User: A tryptophan flanked by two aspartates marks one loop of this site, on a polysaccharide deacetylase family protein from Actinomycetes.

The target sequence, possibly a single domain: MSADIVETTRGGGRVLGLTFDDGPNPAATPRLLDVLRRHGIAAVFCLWGEQVDAHPEVAREIVAAGHTLGNHSMRHEDMSSWPPERIEADLREADAAIRRAVPGARIPYFRAPYGAWGRSPAVAAALGMRPLGWRLAVGDWDPPGVDELV

The starting 70-residue minibinder: SDEELERRLRKRLEKYNWNIIMSFPLDFRPDDVDPRLKYYERVIEQLVKIVRSSPDSRVPSRIGSEEIAR

Co-folded model of the target and the binder:
């Protein structure tokens, strides 16, 4: 597995990859799934392991709706200064949490909390996950003042 | 405004010649869930509008998921 951080899509023509970080969130995720369904959109959801344990039914809704999962760490901590073995333990813990909620889940992506990659791309790649970046972040409540994020 | 949002989105998509990954963080405070999710719905609706009106663009039914892996 390559440790390169992916920020673009592949394919002919012009394609947009929609990805969502954090959650599952029972107050938000089901409404978002309905929006995506109405437009026929498949997306990637990068989940916190502890949130999956807290809301396994919502994690199952994401998969049932046809979306792809990503690992977003166990507890959404800044791992940019962590040694590789600590990162690995955290990512394995989050992977296990997701697989408890969704047995047999495929988890092809990892995104570091806060975009604070540190050594995590190499660790994720060794575990069989592609590091998932972005070119454009839809940011804070105060648009359009957040367009500088990309 | 929706008009300003569409204009900014088109400008960004054109700058990258599309084929980009977009990130939507969902780490909302409970009181902010409703207004922030409404904003995300507006963004998604404008993106769909842009895709539908753009030649040589991918139909939204398969945006992003397996295509990122490649």
């Amino acid at each position: 597995m390559s440790a390169d951080i992916v920020e673009t899509t592949r394919g002919g023509g012009r394609v947009l990859g929609l990805t969502f970080d954090d959650g599952p969130n029972p107050a938000a995720t089901p409404r978002l799934l309905d929006v995506l369904r109405r437009h026929g959109i498949a997306a990637v959801f990068c989940l916190w392991g502890e949130q999956v344990d807290a809301h396994p039914e919502v994690a199952r809704e994401i998969v049932a709706a046809g979306h792809t999962l990503g690992n977003h760490s166990m507890r959404h901590e800044d791992m940019s200064s962590w040694p590789p073995e600590r990162i690995e333990a955290d990512l394995r813990e989050a992977d296990a949490a997701i697989r408890r909620a969704v047995p047999g889940a495929r988890i092809p992506y990892f995104r570091a909390p806060y975009g604070a990659w540190g050594r995590s791309p190499a660790v994720a790649a060794a575990l069989g996950m592609r590091p998932l970046g972005w070119r454009l972040a839809v940011g804070d409540w105060d648009p359009p003042g957040v367009d500088e994020l990309v | 405004s929706d008009e300003e949002l569409e204009r900014r989105l088109r400008k960004r998509l054109e700058k990258y010649n599309w084929n980009i990954i977009m990130s939507f963080p969902l780490d909302f405070r409970p009181d902010d869930v409703d207004p922030r999710l409404k904003y995300y719905e507006r963004v998604i609706e404008q993106l769909v509008k842009i895709v539908r009106s753009s030649p040589d663009s991918r139909v939204p039914s398969r945006i992003g998921s397996e295509e990122i892996a490649r």

How do they fit together?

Advisor: The binder's first strand pairs with target backbone on both sides, while its helices and tail cover neighboring surfaces. All structures and binding outcomes here are computed from models, not measured. Mutations always refer to the binder, and the residues they touch belong to the target.

User: What about Arg8Tyr + Ile21Val + Leu26His + Leu37Gln? In the helices, Arg8 pairs with Asp147 and Leu37 touches Ala28 and Arg31. Strand residue Ile21 contacts Val6 and Trp134, and loop residue Leu26 contacts Phe20 and Leu32.

Advisor: This variant is expected to be a weaker binder than the start. The salt bridge goes, Val21 misses Val6, His26 leaves Phe20 and Leu32, and Gln37 only grazes the target. Polar groups probably suit this greasy patch poorly.

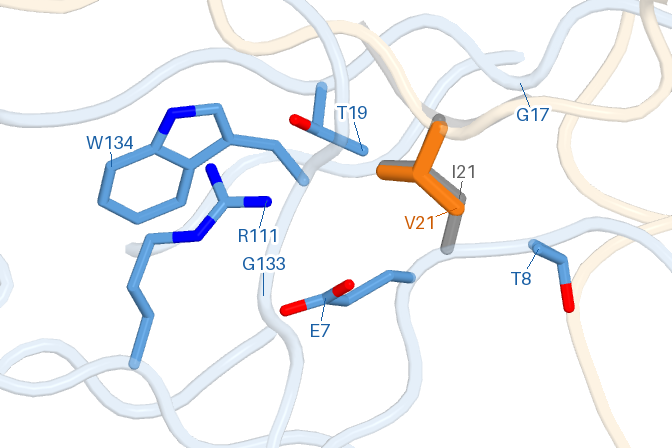
Ile21Val near target Glu7, Thr8 and Trp134, with the old side chain gray, the new one orange and target residues blue. Dashes in these pictures mark polar contacts in a single prediction; a bond that most other predictions lack is treated as absent in the text.

User: And Asn19Gln + Leu37Asp + Ser57Glu? Asn19, just before the first strand, hydrogen-bonds to Thr9, Gly13 and Val15. Leu37 rests on Ala28 and Arg31, and Ser57 has no steady partner.

Advisor: A much weaker binder is expected. Gln19 keeps the backbone bond to Thr9 and reaches Gly11, but loses the rest. Asp37 pairs with Arg31, while binder Asp34 loses that pairing. The longer amide may fit poorly, and the salt bridge is merely traded.

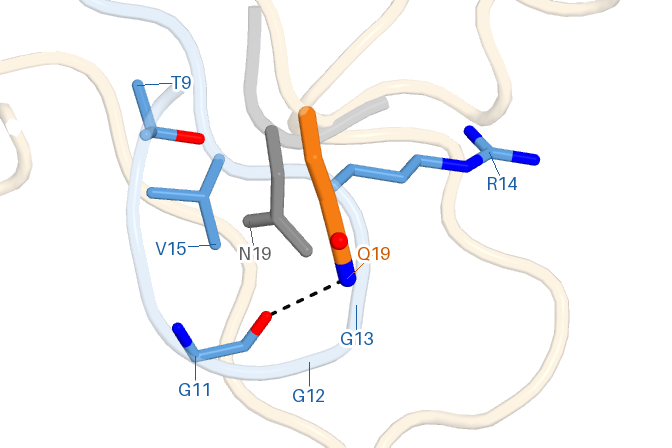
Asn19Gln near target Thr9, Gly13 and Val15.

User: Next is Arg8Leu + Leu26Val + Glu41Arg + Pro60Val. Arg8 pairs with Asp147, Leu26 touches Phe20 and Leu32, helical Glu41 touches Val35, and loop residue Pro60 is free.

Advisor: Predicted binding is about unchanged. Leu8 finds Trp141 and Val26 keeps Phe20, while Arg41 sits near the like-charged Arg38. Gains and losses may cancel.

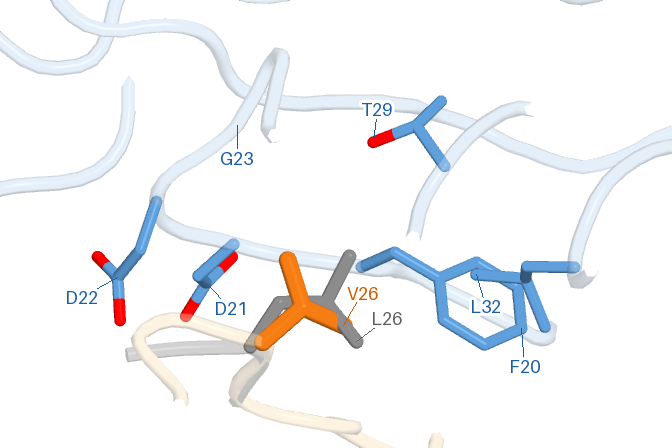
Leu26Val near target Phe20, Asp21 and Leu32.

User: How about Asn19Ile + Leu26Val + Ser54Lys + Ala69Val? Besides the Asn19 bonds and Leu26 packing, Ser54 grazes Arg14, and the tail's Ala69 bonds to Tyr109 and Arg130.

Advisor: It is expected to be a weaker binder. Ile19 touches Thr9 without any hydrogen bonds, and Val69 loses Arg130. Since Val26 also appears in a neutral variant, position 19 is the likelier cause.

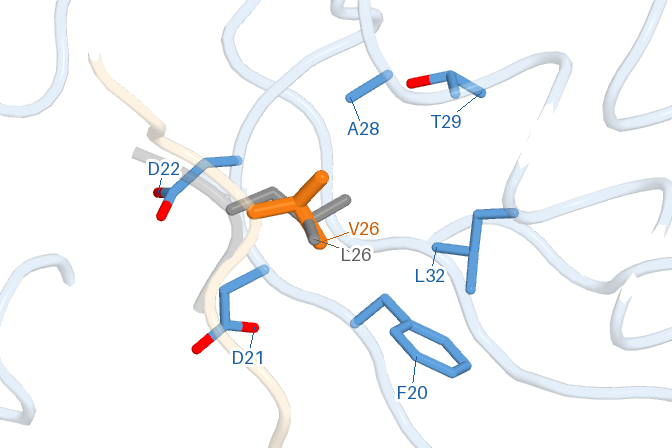
Leu26Val near target Phe20, Ala28 and Leu32.

User: What of Leu13Tyr + Ile20Phe + Pro60Thr + Ser61Asn? Helical Leu13 touches Leu16, strand residue Ile20 touches Arg135 and Leu136, and the other two lack steady partners.

Advisor: The prediction is a weaker binder, despite new contacts from Thr60 to Val15 and Leu16, and from Asn61 to Thr68. Phe20 reaches Leu16, but Tyr13 and binder Ile63 largely lose it. The rings may crowd that spot.

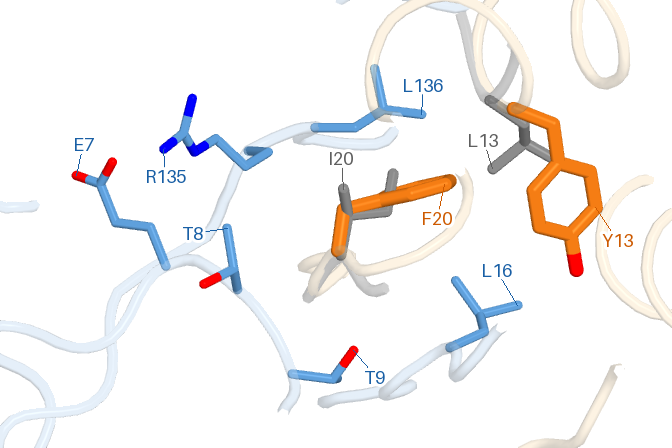
Ile20Phe + Leu13Tyr near target Leu16, Arg135 and Leu136.

User: And Leu9Ile + Met22Leu + Val33Ala? Leu9 is free in the first helix, strand residue Met22 touches Leu18 and Leu136, and second-helix Val33 touches Ala27 and Ala28.

Advisor: Binding is expected to stay about level. Ile9 and Leu22 reach Trp141, and Leu22 keeps its backbone pairing but leaves Leu18 and Leu136. Ala33 retains only Ala27. One set of nonpolar contacts seems to replace another.

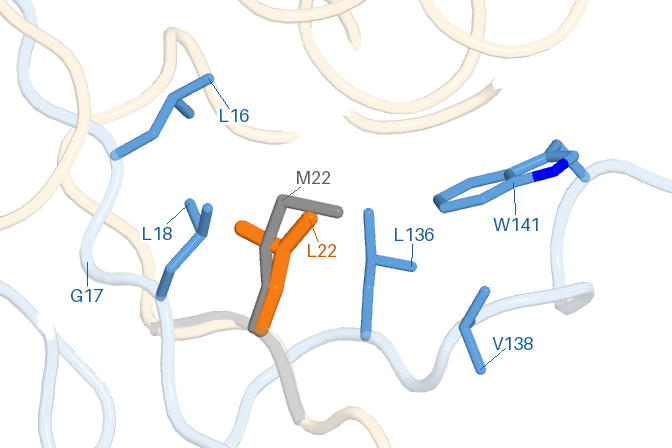
Met22Leu near target Leu16, Leu18 and Trp141.

User: Consider Trp18Asp + Asp27Met + Val51Lys + Ser65Thr. In the loops, Trp18 lies on Arg14 and Leu16, Asp27 sits by the like-charged Asp22, and Ser65 touches Ala43. Helical Val51 grazes Leu16.

Advisor: This is expected to be a weaker binder. Asp18 pairs with Arg14 but gives up Leu16, and Thr65 loses Ala43. Met27 removes the repulsion and reaches Trp48, yet that apparently cannot offset losses such as the indole's broad packing.

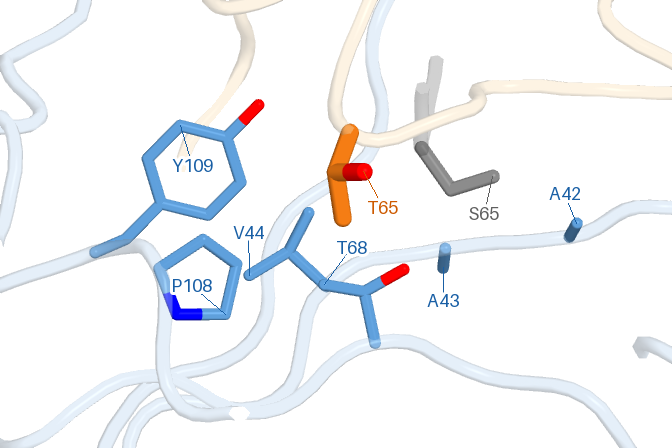
Ser65Thr near target Ala43 and Thr68.

User: What about Arg8Met + Ser23Tyr + Ser57Gln? Arg8 pairs with Asp147, strand residue Ser23 touches Trp134 and Ala137, and Ser57 is free.

Advisor: Little change in binding is predicted. Met8 lies on Trp141, and Tyr23 adds Asp21 and Arg111 with its backbone pairing intact. The Asp147 salt bridge again looks replaceable.

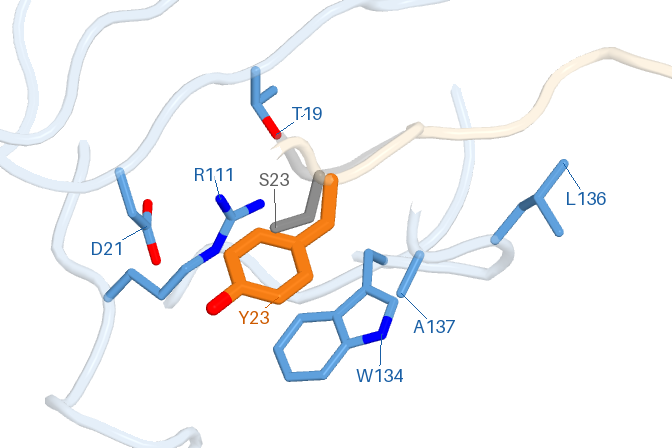
Ser23Tyr near target Asp21, Arg111 and Trp134.

User: And Tyr16Phe + Pro25Leu + Tyr39Phe? Helical Tyr16 grazes Arg135, Pro25 grazes Asp21 at the strand's end, and helical Tyr39 touches Val138.

Advisor: It is expected to bind about as well as the start. Phe16 settles on Arg135, Leu25 on Asp21, and Phe39 adds Trp141 and Pro143. Lost backbone bonds to Asp22 may offset this packing.

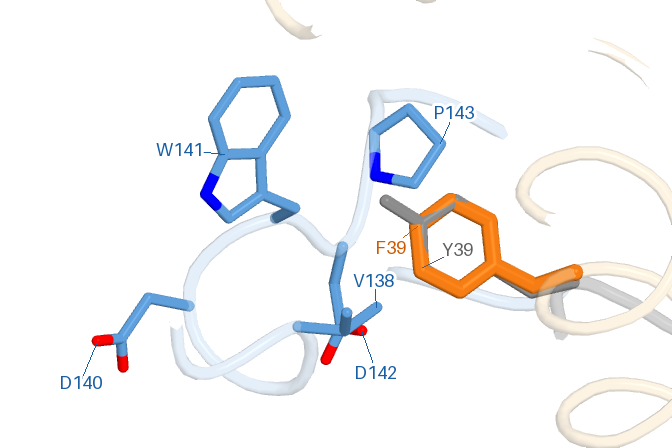
Tyr39Phe near target Val138, Trp141 and Pro143.

User: How about Pro60Leu + Ile63Phe + Arg70Asn, toward the tail? Pro60 is free, Ile63 touches Leu16, Leu18 and Ile41, and Arg70 grazes Arg10 and Arg130.

Advisor: This variant is expected to be a stronger binder and becomes the running best. Leu60 contacts Val15 and pairs with the Leu16 backbone, as does binder Arg58. Phe63 lies against Ala43, Val44 and Tyr109, while Asn70 remains peripheral. Unlike proline, leucine has a backbone NH to donate, but Thr60 also pairs in a weaker variant, so the new packing probably matters too.

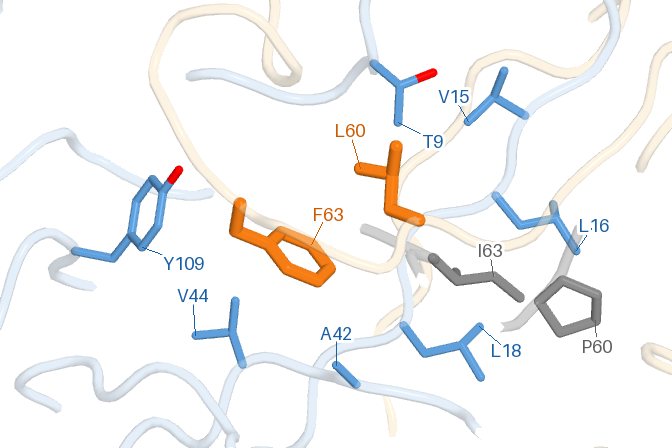
Ile63Phe + Pro60Leu near target Val15, Leu16 and Tyr109, with the old binder laid onto the new pose.

User: On that design, what about Ser23Val + Val59Ile + Ser61Arg + Glu67Tyr? Ser23 now hydrogen-bonds to Asp21, second-strand Val59 touches Leu18 and Ile41, Ser61 grazes Ala42, and Glu67 pairs with the Arg10 backbone.

Advisor: A stronger binder is expected, so all four carry forward into the new running best. Val23 packs against Asp21, Arg111 and Trp134, Ile59 adds Leu16, Arg61 bonds to the Gly40 backbone, and Tyr67 keeps the Arg10 pairing. Fuller packing by strand-favoring side chains may help, though no mutation is isolated.

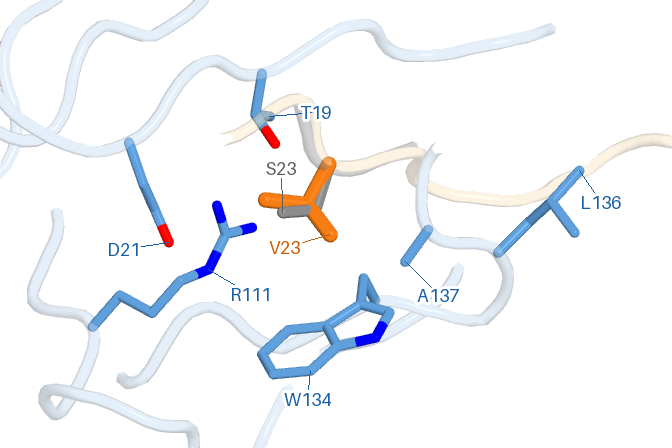
Ser23Val near target Asp21, Arg111 and Trp134.

User: And Trp18Gly + Pro30Gly + Asp56Gly? Trp18 covers Arg14 and Leu16, Pro30 is free in the second helix, and loop residue Asp56 pairs with the Arg14 backbone.

Advisor: Against the running best, it is expected to be a weaker binder. Gly18 gains a backbone bond to Val15 but loses the ring's packing, and Gly56 loses its pairing. The glycines may also loosen the fold.

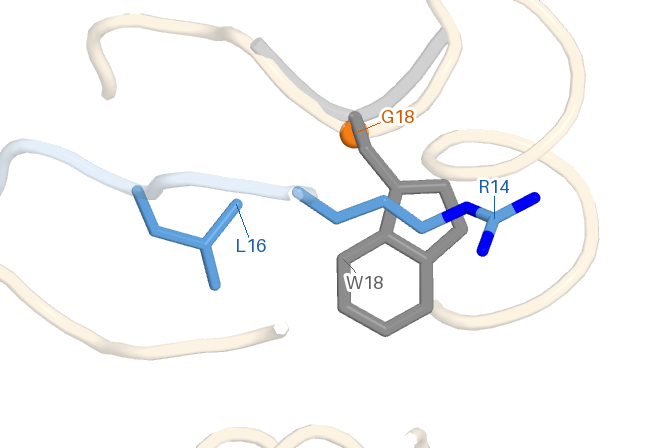
Trp18Gly near target Arg14 and Leu16.

User: What of Tyr16Phe + Ile44Met + Ile59Val + Leu60Gln? Tyr16 grazes Arg135, helical Ile44 touches Val35 and His39, Ile59 touches Leu16, Leu18 and Ile41, and Leu60 lies on Val15.

Advisor: The models point to a weaker binder. Met44 reaches Phe20, Leu36 and Ile41 but leaves His39, and Val59 retains only Leu18. Phe16 and Gln60 keep their predecessors' contacts. Thinner packing at 59 is a plausible cause.

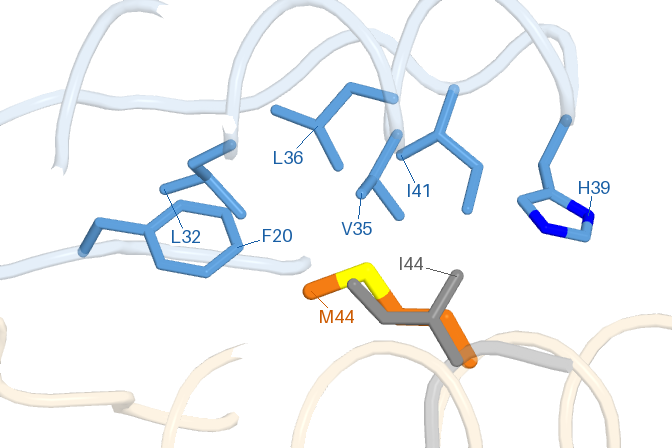
Ile44Met near target Phe20, Val35 and His39.

User: Next is Glu41Asp + Arg58Phe + Leu60Tyr. Glu41 now pairs with Arg38. Second-strand Arg58 bonds to the Arg14 and Leu16 backbones, and Leu60 to that of Leu16.

Advisor: It is expected to be a weaker binder. Asp41 keeps the salt bridge, and both rings touch Val15, but their backbone bonds disappear. The bulky pair probably pushes this strand out of alignment.

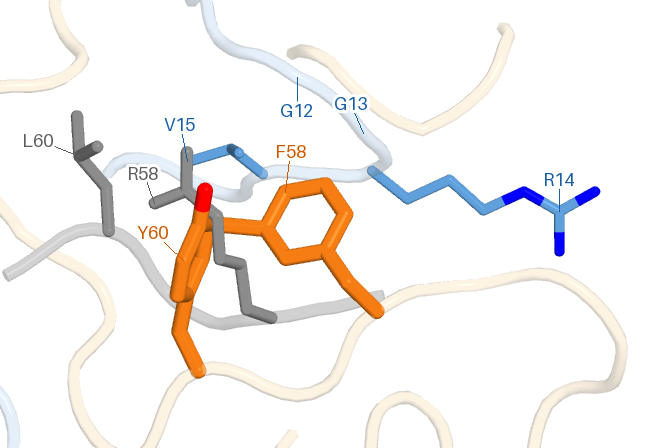
Arg58Phe + Leu60Tyr near target Arg14 and Val15, with the old binder laid onto the new pose.

User: How about Arg8Lys + Leu13Phe + Val33Ala? Arg8 now touches Trp141 and Pro143 and pairs with Asp142. Leu13 touches Leu16, and Val33 touches Ala27 and Ala28.

Advisor: A weaker binder is predicted. Lys8 keeps the salt bridge but loses Pro143, Phe13 adds Leu136, and Ala33 disengages. Both aromatics tried at 13 occur in weaker variants, which hints at limited room, though the contacts don't settle it.

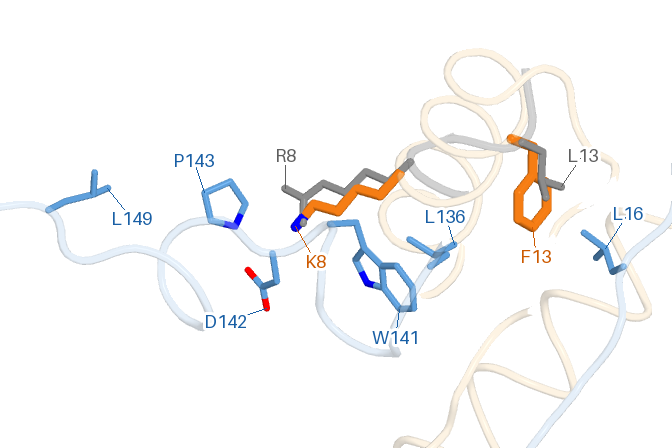
Arg8Lys + Leu13Phe near target Leu16, Trp141 and Asp142.

User: And Arg8Ala + Tyr39Glu + Pro55Val? Arg8 has those same partners, Tyr39 touches Val138 and hydrogen-bonds to Trp141, and loop residue Pro55 grazes Arg14.

Advisor: This is expected to be a weaker binder. Ala8 keeps only Trp141, although binder Lys11 takes over Asp142. Glu39 and Val55 have no steady partners. Given the neutral Phe39 variant, losing the ring probably matters more than losing the hydroxyl.

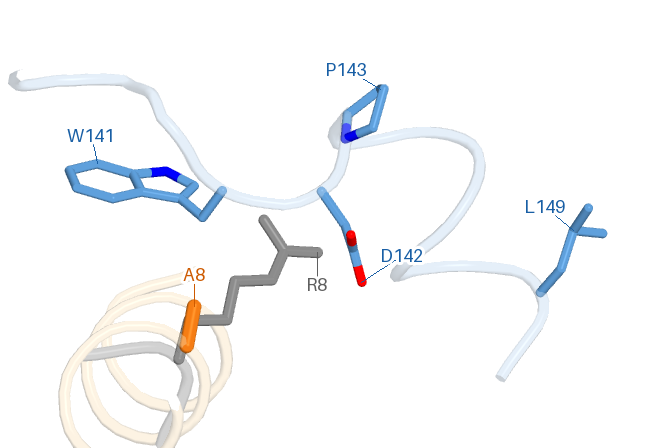
Arg8Ala near target Trp141, Asp142 and Pro143.

User: What about Arg12Met + Trp18Glu + Val23Ile + Glu66Gly? Helical Arg12 touches Leu136 and Trp141 and bonds to the Asp140 backbone. Trp18 covers Arg14 and Leu16, Val23 touches Arg111 and Trp134, and the tail's Glu66 grazes Arg10.

Advisor: The expectation is a weaker binder. Met12 keeps the packing without the hydrogen bond, Ile23 matches valine's contacts, and Gly66 bonds to Thr68. Glu18 turns toward Arg135, abandoning Arg14 and Leu16. Once more, a salt bridge seems a poor substitute for the indole.

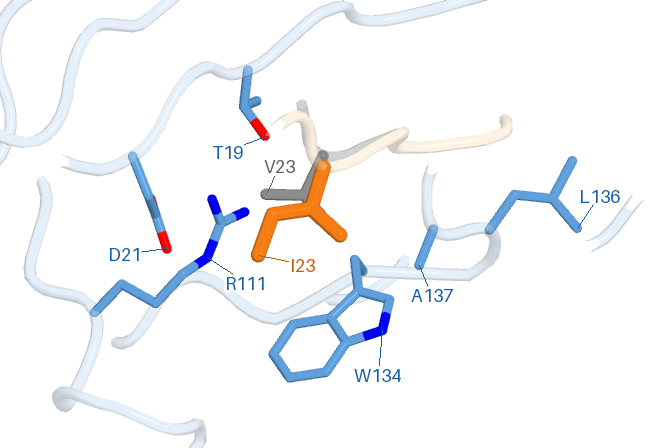
Val23Ile near target Asp21, Arg111 and Trp134.

User: And Ile44Glu + Arg61Lys + Ile68Phe + Ala69Ser? Ile44 touches Val35 and His39, and Arg61 bonds to Gly40. In the tail, Ile68 touches Val6 and bonds to Arg10 and Arg130, while Ala69 contacts Thr8 and Arg10.

Advisor: It is expected to be a much weaker binder. Glu44 loses His39 and puts a charge against Val35, and Lys61 loses the Gly40 bond. Phe68 shifts to Tyr109 and Leu132 without its backbone bonds, and Ser69 keeps only the Thr8 pairing. A carboxylate on a nonpolar patch and a displaced tail could both be costly.

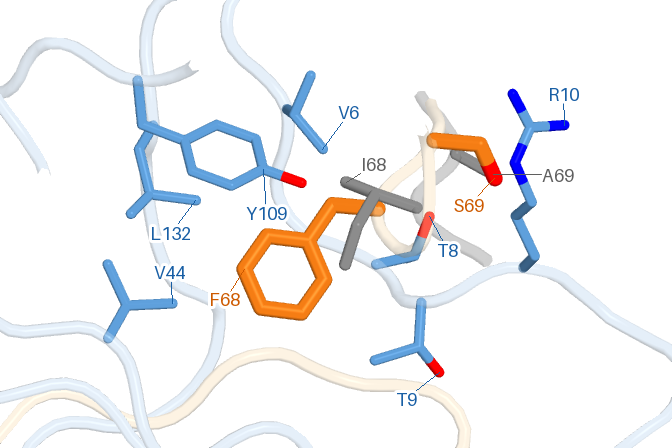
Ile68Phe + Ala69Ser near target Thr8, Arg10 and Tyr109.

User: Which design is best overall?

Advisor: The one carrying Ser23Val + Val59Ile + Pro60Leu + Ser61Arg + Ile63Phe + Glu67Tyr + Arg70Asn. It is expected to be a stronger binder than the start, and its interface is modelled confidently.

Its sequence: SDEELERRLRKRLEKYNWNIIMVFPLDFRPDDVDPRLKYYERVIEQLVKIVRSSPDSRILRRFGSEYIAN

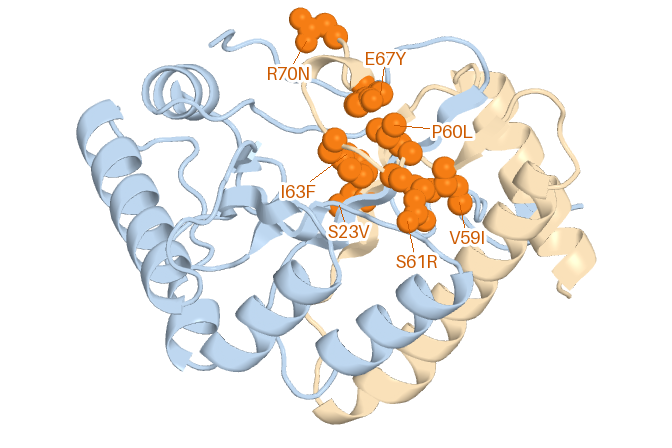
The final complex, with the target pale blue, the binder pale orange and side chains that differ from the start as orange spheres.

User: What does this target want from a binder?

Advisor: The predictions favor backbone pairing reinforced by nonpolar packing, though mutations come in groups, so individual preferences are inferences. Binder residues 20 to 24 run between target Val15 to Asp21 and Arg135 to Val138, while binder 56 to 60 pair with target Arg14 and Leu16.

On the binder, they favor tryptophan at 18, asparagine at 19, valine at 23, isoleucine at 59, leucine at 60 and phenylalanine at 63. Aliphatic side chains suit 13, 26, 37 and 44. Arginines at 8 and 12 and an aromatic at 39 surround target Trp141, and arginine at 61 reaches target Gly40.

They disfavor polar or charged replacements at 26, 37, 39 and 44, rings at 13 or at 58 and 60 together, and giving up packing to gain a salt bridge.